Mutations in a minibinder against Xenovulene A biosynthesis cluster protein asL2

The starting design was a 67-residue minibinder that lay against a largely helical face of Xenovulene A biosynthesis cluster protein asL2, from Sordariomycetes. All structures and binding effects were predicted by computation, and none was measured.

Target sequence, possibly a single domain: MAAPSLESNWLVQIPNQSGSHVAQARKDSFAEHMSYNKTHIEAGRMVLAGPLVEALPQDGQPPVITGSIMVWKATAGEREMLDKWLSDNPFATSGVWDLTKMECTPFLCGVRKGL

Starting binder: GLKKATIPHFIQNDSQLRFLLYQLKEIGVPDDTLKKVKDKYEELKKENPDPNPDYMFEIDAVYDKAN

Predicted structure:
Amino acid sequence: MAAPSLESNWLVQIPNQSGSHVAQARKDSFAEHMSYNKTHIEAGRMVLAGPLVEALPQDGQPPVITGSIMVWKATAGEREMLDKWLSDNPFATSGVWDLTKMECTPFLCGVRKGL
Amino acid sequence: GLKKATIPHFIQNDSQLRFLLYQLKEIGVPDDTLKKVKDKYEELKKENPDPNPDYMFEIDAVYDKAN
Repeated sequence: MAAPSLESNWLVQIPNQSGSHVAQARKDSFAEHMSYNKTHIEAGRMVLAGPLVEALPQDGQPPVITGSIMVWKATAGEREMLDKWLSDNPFATSGVWDLTKMECTPFLCGVRKGL
Repeated sequence: GLKKATIPHFIQNDSQLRFLLYQLKEIGVPDDTLKKVKDKYEELKKENPDPNPDYMFEIDAVYDKAN
């Protein structure tokens, strides 16, 4: 019996840089970040994205954003292209993300329900 | 300085809309633009009910990024 086919994915977690510049860099590059991401979302490559936070916010409290979390579809052996696309992201080029602390974890998606 | 941008976004539920509005406010998008975004989302929901929605729209914004 052949093994079941599951979609291969990369779980990507990228902390923000440390420093007082990060908040302004994030504001300055937010629009460009969303436009860049649209390209990958429409291509079916980026399938989940949102900020990492220091703690889940209570009602009425703003989140403290500490980085980004994403799920990218993977073809085996194509990690080099993902690294390029992440490096080209406006959050990378504007100094929001600390790519030296990125974690990229392979996983097989067994359950994915809509929001 | 003023920034003019078209900001695309995909919204699947009310919580994502609220977070988008928060982020737009934080970058300096004025309240009248935030209202247009909320009104467009509510219109899409009313006109296109879906148990698994994924509404895409583009936000034309002019805002002051100096803060």

On the binder's first strand, Ile7, Pro8, His9 and Phe10 covered target Ala31, Met34, Ser35, Lys38 and Ile41. On its first helix, Phe19 and Tyr22 rested against target prolines, while Gln23 and Ile27 met target Arg26, Lys27 and Phe30. Each step mutated the best design so far and was compared with it.

Step 1 changed proline 8 to phenylalanine, phenylalanine 19 to leucine and alanine 66 to arginine. Pro8 had packed against target Met34, Ser35 and Lys38, Phe19 had rested on target Pro51, and Ala66 had grazed target Gln24. The predicted change in binding was a large decrease. Phe8 no longer reached Met34, while the other two positions kept their partners. A compact proline may fit this helix surface better than an aromatic ring, although that mutation was not isolated.

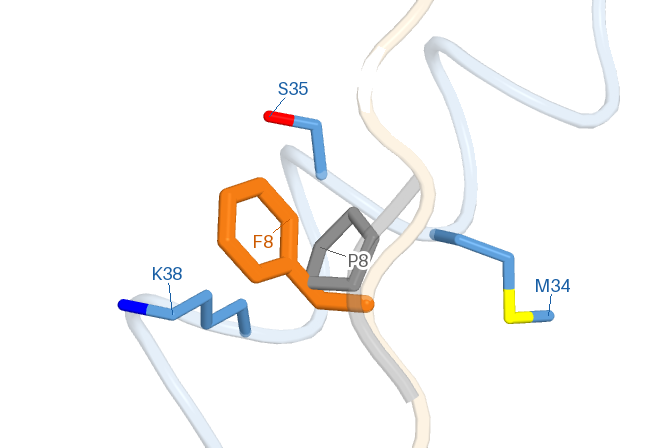
Proline 8 to phenylalanine beside target Met34, Ser35 and Lys38, with the old side chain gray, the new one orange and target residues blue. In every panel, a dashed line is a polar contact in that particular model; the text follows the consensus of the predictions, so the two can differ.

Step 2 changed lysine 3 to methionine, asparagine 52 to proline and asparagine 67 to isoleucine. Lys3 had formed a salt bridge with target Glu32 and a hydrogen bond to the backbone of target Asp28. Asn52 had no stable contact, and Asn67 had brushed target Gln24 and Lys27. Our model estimated that these mutations greatly diminished binding. No reliable placement emerged. Methionine cannot form a salt bridge, but proline could also have strained the loop at position 52.

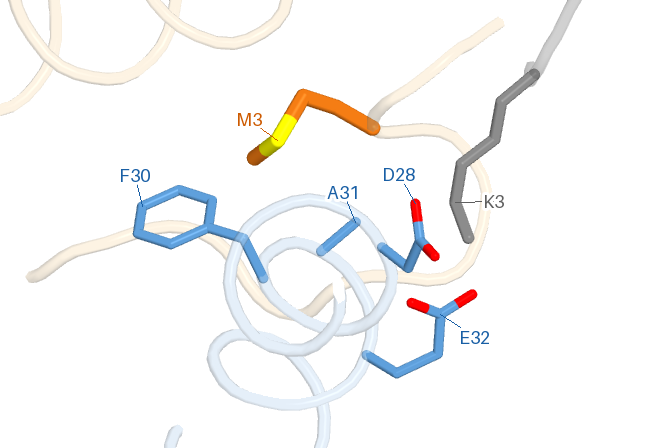
Lysine 3 to methionine, overlaid on the earlier pose, with target Asp28, Phe30, Ala31 and Glu32.

Step 3 changed lysine 3 to leucine, tyrosine 22 to phenylalanine and lysine 65 to phenylalanine. Lys3 had engaged target Asp28 and Glu32, Tyr22 had lain against target Pro62 and Pro63, and Lys65 had made a backbone hydrogen bond to target Gln24. With these mutations, the binder was predicted to hold the target much less firmly. Its position was uncertain. Each mutation removed a polar group, and their effects could not be separated.

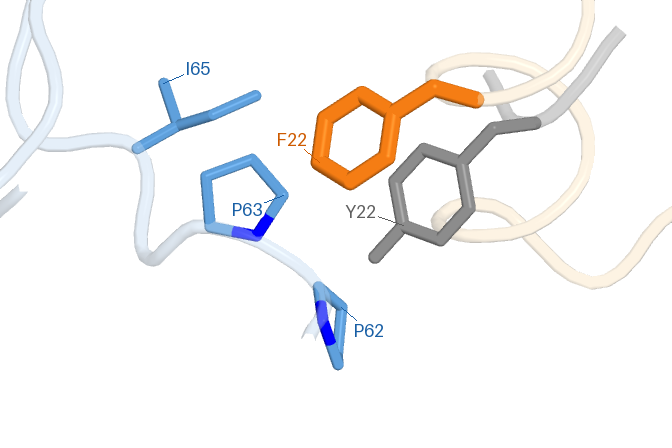
Tyrosine 22 to phenylalanine near target Pro62, Pro63 and Ile65.

Step 4 changed lysine 3 to arginine, leucine 24 to phenylalanine and asparagine 67 to proline. Beside Lys3's bonds to target Asp28 and Glu32, these positions had offered only light contacts, Leu24 with target Phe30 and Asn67 with target Gln24 and Lys27. The combination was a large predicted loss for binding. Arg3 kept the salt bridge but not the hydrogen bond, Phe24 packed against Phe30, and Pro67 made no stable contact. Binder Tyr22 ceded target Pro63 to binder Phe19, suggesting that the bulkier residue 24 may have shifted the helix.

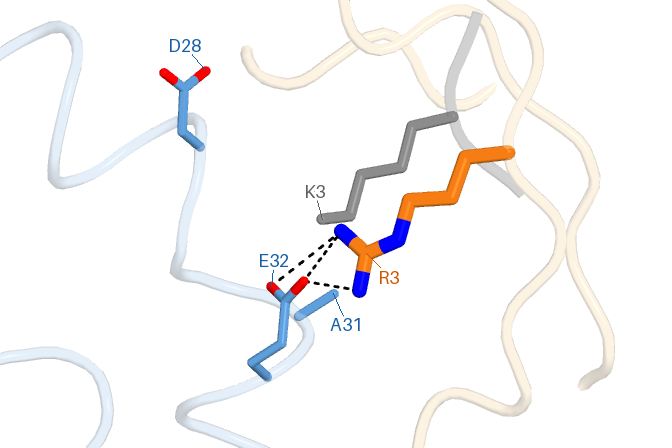
Lysine 3 to arginine with target Asp28, Ala31 and Glu32.

Step 5 changed only lysine 65 to isoleucine, on the second strand, where the backbone had hydrogen-bonded to target Gln24. In silico, this mutation sharply lowered affinity for the target. The complex could not be modelled with confidence. A backbone bond does not require lysine, so the side chain probably mattered in another way, perhaps through its charge near target Asp28.

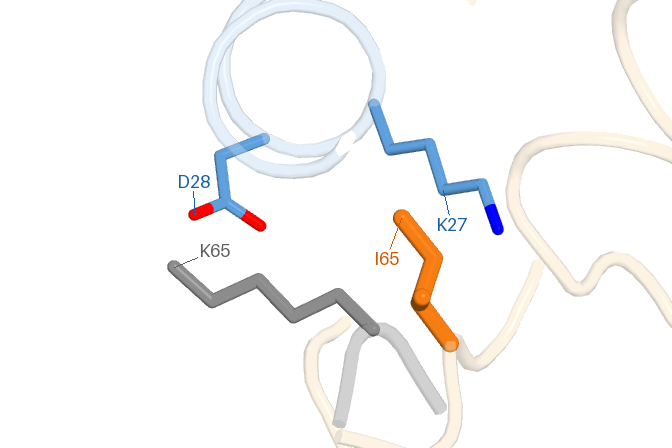
Lysine 65 to isoleucine, overlaid on the earlier pose, with target Lys27 and Asp28.

Step 6 changed histidine 9 to tyrosine, asparagine 13 to aspartate and asparagine 67 to leucine. His9 had packed against target Met34, Asn13 had skimmed target Leu115, and Asn67 had brushed target Gln24 and Lys27. The computed effect on binding was strongly negative, and no dependable pose remained. A larger ring beside Met34 or a charge beside Leu115 might have been responsible.

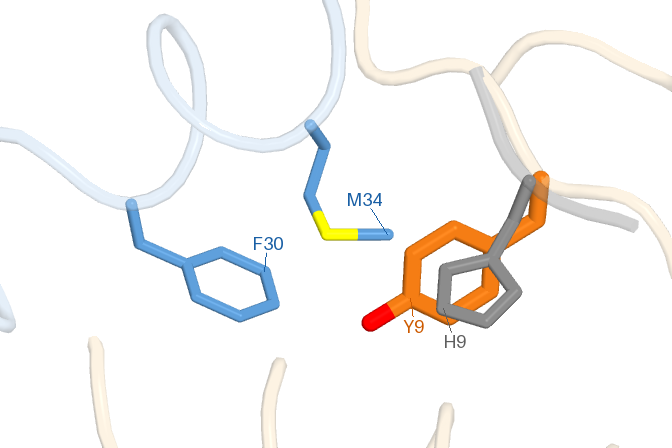
Histidine 9 to tyrosine near target Phe30 and Met34.

Step 7 changed alanine 5 to isoleucine, at a first-strand position in marginal contact with target Ala31. The predicted change in binding was an increase, and this variant became the best design so far. Ile5 still only grazed Ala31, but binder Ile7 now reached target Phe30. Binder Lys3 lost its bonds, binder Met56 left target Lys38, and binder Glu58 approached the like-charged target Glu42. Isoleucine favors strand geometry and may have reseated the strand, since its own contact explained little.

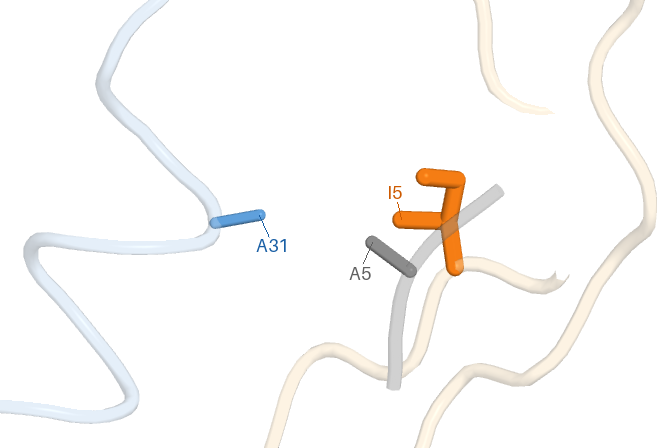
Alanine 5 to isoleucine beside target Ala31.

Step 8 changed proline 8 to tyrosine, glutamine 23 to valine and glutamate 26 to tryptophan. Pro8 had sat on target Met34, Ser35 and Lys38. Gln23 had hydrogen-bonded to target Arg26 and packed against target Phe30, while Glu26 had lightly touched target Lys27. Our model estimated that binding was greatly diminished. No trustworthy arrangement was found. Valine cannot supply the hydrogen bond, and an aromatic residue at position 8 again accompanied a loss, but neither cause was isolated.

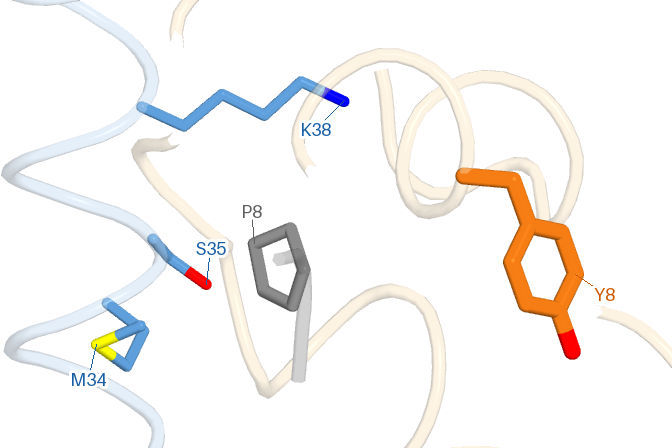
Proline 8 to tyrosine, overlaid on the earlier pose, with target Met34, Ser35 and Lys38.

Step 9 changed isoleucine 5 to asparagine, phenylalanine 10 to methionine and tyrosine 22 to glycine. These residues had respectively grazed target Ala31, covered target Lys38 and Ile41, and lain on target Pro62 and Pro63. With these mutations, the binder was expected to hold the target far less firmly. Its placement was unresolved. Two packing rings were gone, and glycine may also have destabilized the helix.

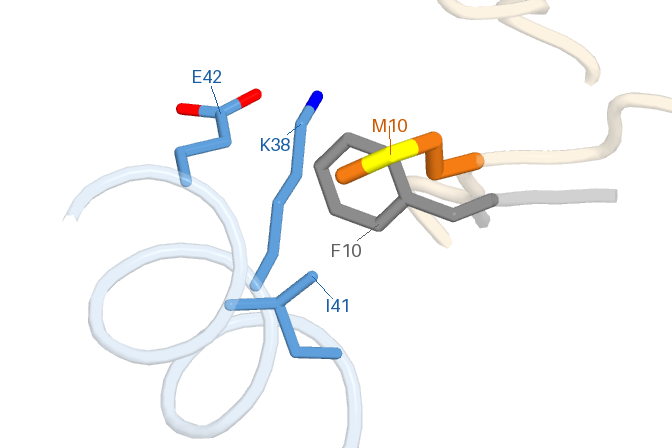
Phenylalanine 10 to methionine with target Lys38, Ile41 and Glu42.

Step 10 changed glutamate 58 to tyrosine, on the second strand, where Glu58 had sat close to target Glu42. The mutation was a large predicted loss for binding, leaving no credible pose. Removing the like charge was therefore not enough. Tyrosine may have been too bulky, or glutamate may have supported the binder's fold.

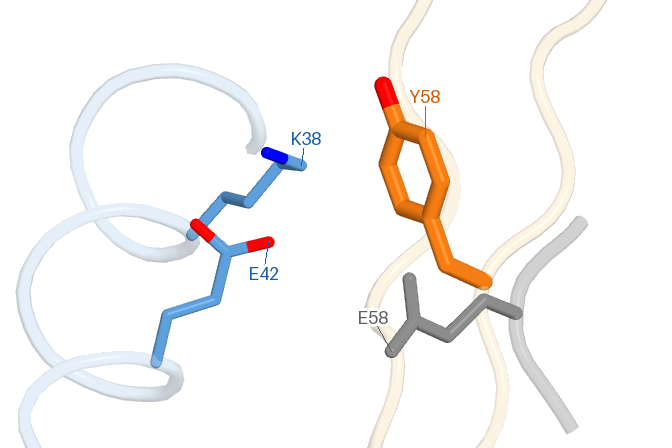
Glutamate 58 to tyrosine near target Lys38 and Glu42.

Step 11 changed leucine 20 to tyrosine, at a first-helix position without lasting target contact. In silico, affinity for the target fell steeply. The binder could not be placed reliably. The contacts offered no explanation, although the ring may have lacked room among its neighbors in this particular design.

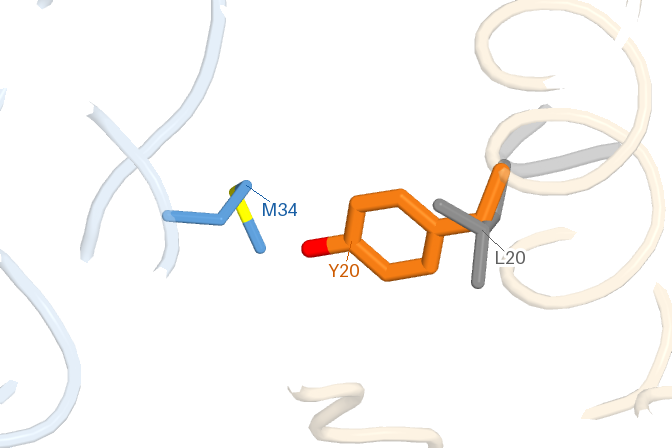
Leucine 20 to tyrosine near target Met34.

Step 12 changed histidine 9 to leucine, where His9 had packed against target Met34. The computed effect on binding was negative. Leu9 made no stable contact, and binder Ile7 lost target Phe30. Binder Ile5 settled onto target Ala31, and binder Lys65 gained target Asp28 and a salt bridge with target Glu32. These additions apparently did not offset the reduced packing around Phe30 and Met34 in this background.

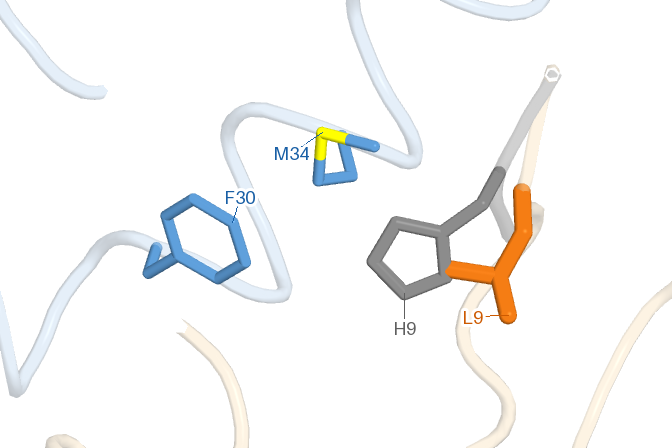
Histidine 9 to leucine with target Phe30 and Met34.

Step 13 changed asparagine 13 to tryptophan, tyrosine 22 to phenylalanine and isoleucine 27 to valine. Asn13 had skimmed target Leu115, Tyr22 had covered target Pro62 and Pro63, and Ile27 had packed against target Lys27 and Phe30. The predicted change in binding was a large decrease, with no well-defined complex. Tryptophan may have crowded the loop, or trimming the two helix residues may have loosened their fit.

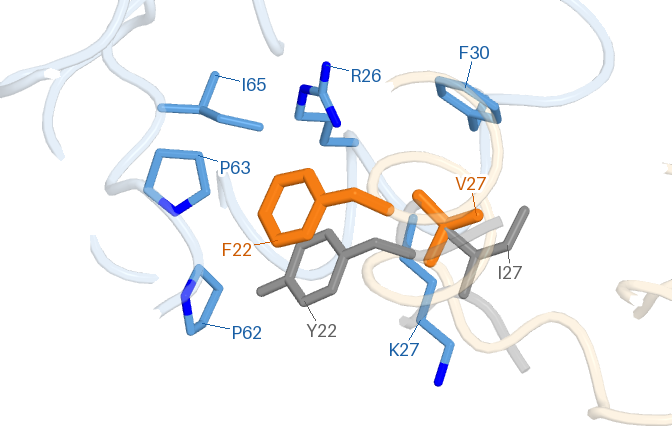
Tyrosine 22 to phenylalanine and isoleucine 27 to valine, with target Arg26, Lys27, Phe30, Pro62, Pro63 and Ile65.

Step 14 changed histidine 9 to leucine, lysine 40 to glutamate and asparagine 52 to glycine. His9 had rested on target Met34, whereas Lys40, in the second helix, and Asn52, in a loop, had no stable target contact. Our model estimated that the combination boosted binding, and it was carried forward. Leu9 only brushed Met34, the other two stayed off the interface, and binder Tyr22 lost target Pro63, so the contacts did not explain the gain. Because Leu9 alone had lowered predicted binding, one or both distant mutations probably helped, perhaps through overall charge or loop geometry.

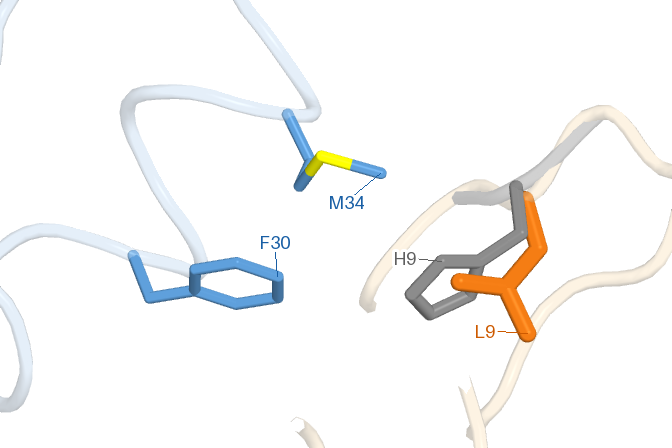
Histidine 9 to leucine beside target Phe30 and Met34.

Step 15 changed isoleucine 7 to valine, asparagine 13 to valine and leucine 20 to tyrosine. Ile7 had packed against target Phe30, Ala31 and Met34, while Asn13 and Leu20 had lightly touched target Leu115 and Met34, respectively. With these mutations, the binder was predicted to hold the target more firmly, and all three were kept. Val7 gave up Phe30, Tyr20 packed against Met34, and Val13 joined binder Gln12 and Gln16 against Leu115. Binder Glu26 also formed a salt bridge with target Lys27. Tyr20 had been unfavorable in step 11, so the smaller Val7 or the earlier Leu9 may have made room for it. No single mutation could be credited.

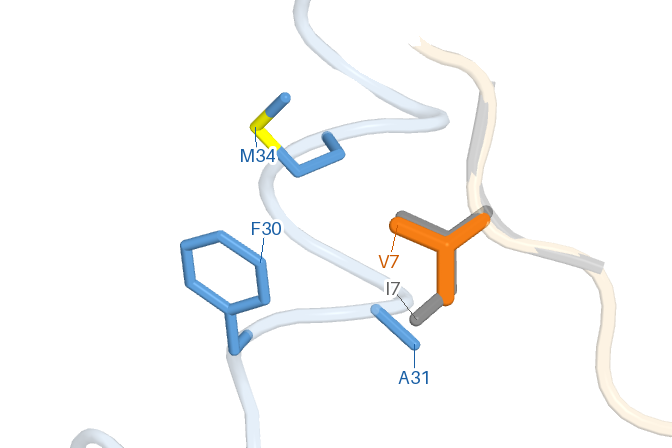
Isoleucine 7 to valine with target Phe30, Ala31 and Met34.

Step 16 changed leucine 9 to phenylalanine, valine 13 to alanine and glutamate 58 to aspartate. Leu9 had brushed target Met34, Val13 had packed against target Leu115, and Glu58 had lain near target Glu42. The set was a large predicted loss for binding, and the pose became uncertain. Phe9 may have crowded binder Tyr20, and alanine offered Leu115 less nonpolar surface.

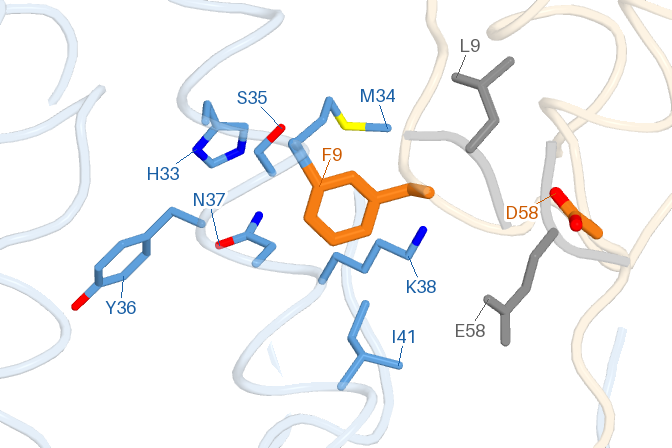
Leucine 9 to phenylalanine and glutamate 58 to aspartate, with target His33 through Lys38 and Ile41.

Step 17 changed tyrosine 20 to phenylalanine, glutamine 23 to histidine and isoleucine 27 to leucine. Tyr20 had covered target Met34, Gln23 had engaged target Arg26 and Phe30, and Ile27 had rested on target Lys27 and Phe30. In silico, these mutations sharply lowered affinity. Phe20 and Leu27 kept their partners, but His23 lost both and merely grazed target Pro63 and Ile65. The salt bridge from binder Glu26 also disappeared. Position 23 was the likeliest cause, although it was not tested alone.

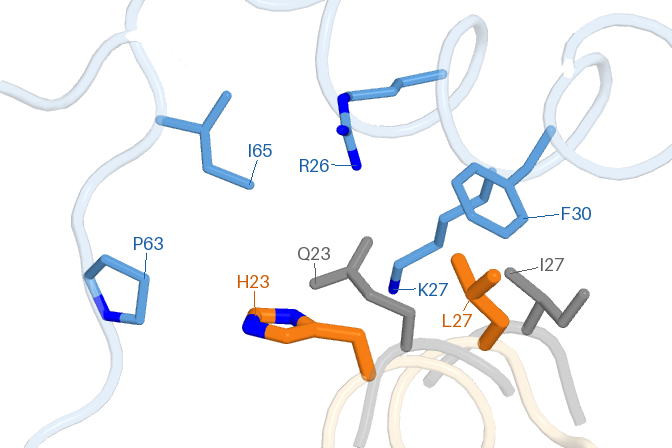
Glutamine 23 to histidine and isoleucine 27 to leucine, with target Arg26, Lys27, Phe30, Pro63 and Ile65.

Step 18 changed glutamate 26 to serine, where Glu26 had formed a salt bridge with target Lys27. The computed effect on binding was essentially neutral, and the mutation was not kept. Ser26 only just reached Lys27. The salt bridge apparently contributed little, as is common where water competes for the charges.

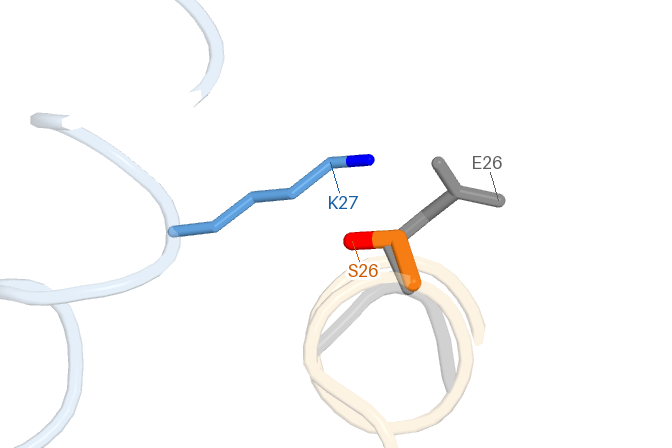
Glutamate 26 to serine beside target Lys27.

The best design overall came from step 15 and carried Ile5, Val7, Leu9, Val13, Tyr20, Glu40 and Gly52. It was predicted to bind far better than the starting design, with a confidently modelled interface.

Final binder: GLKKITVPLFIQVDSQLRFYLYQLKEIGVPDDTLKKVKDEYEELKKENPDPGPDYMFEIDAVYDKAN

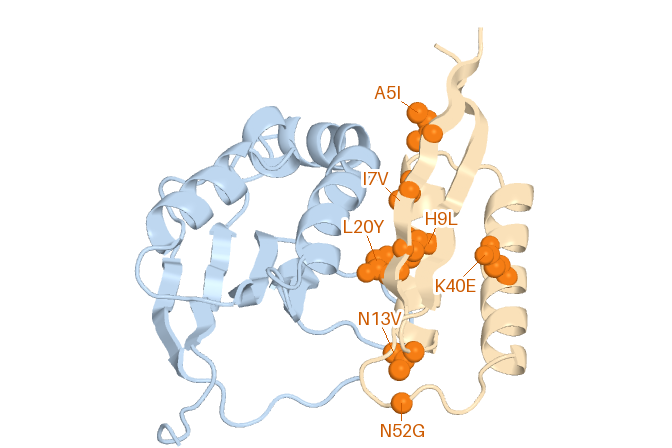
The final complex, with the target pale blue, the binder pale orange and side chains that differ from the start as orange spheres.

Overall, the predictions favored close nonpolar packing along the target helix from Phe30 to Ile41. The binder supplied this with compact Val7 and Pro8, aromatic Phe10 and Tyr20, and Ile27. Binder Gln23 added a hydrogen bond to target Arg26, and both variants replacing it fared badly. Around this center, the favored design set the rings of Phe19 and Tyr22 against target Pro51, Ile65 and Pro62, and a small branched Val13 against target Leu115. Isoleucine at binder position 5 helped despite little direct contact, whereas the salt bridges from Lys3 and Glu26 appeared dispensable.

The predictions argued against isoleucine at binder position 65 and tyrosine at 58. Less directly, since other mutations accompanied them, they disfavored phenylalanine or tyrosine at positions 8 and 9 and replacement of Tyr22. Leu9 and Tyr20 were favored only alongside other mutations, so neither should be introduced alone.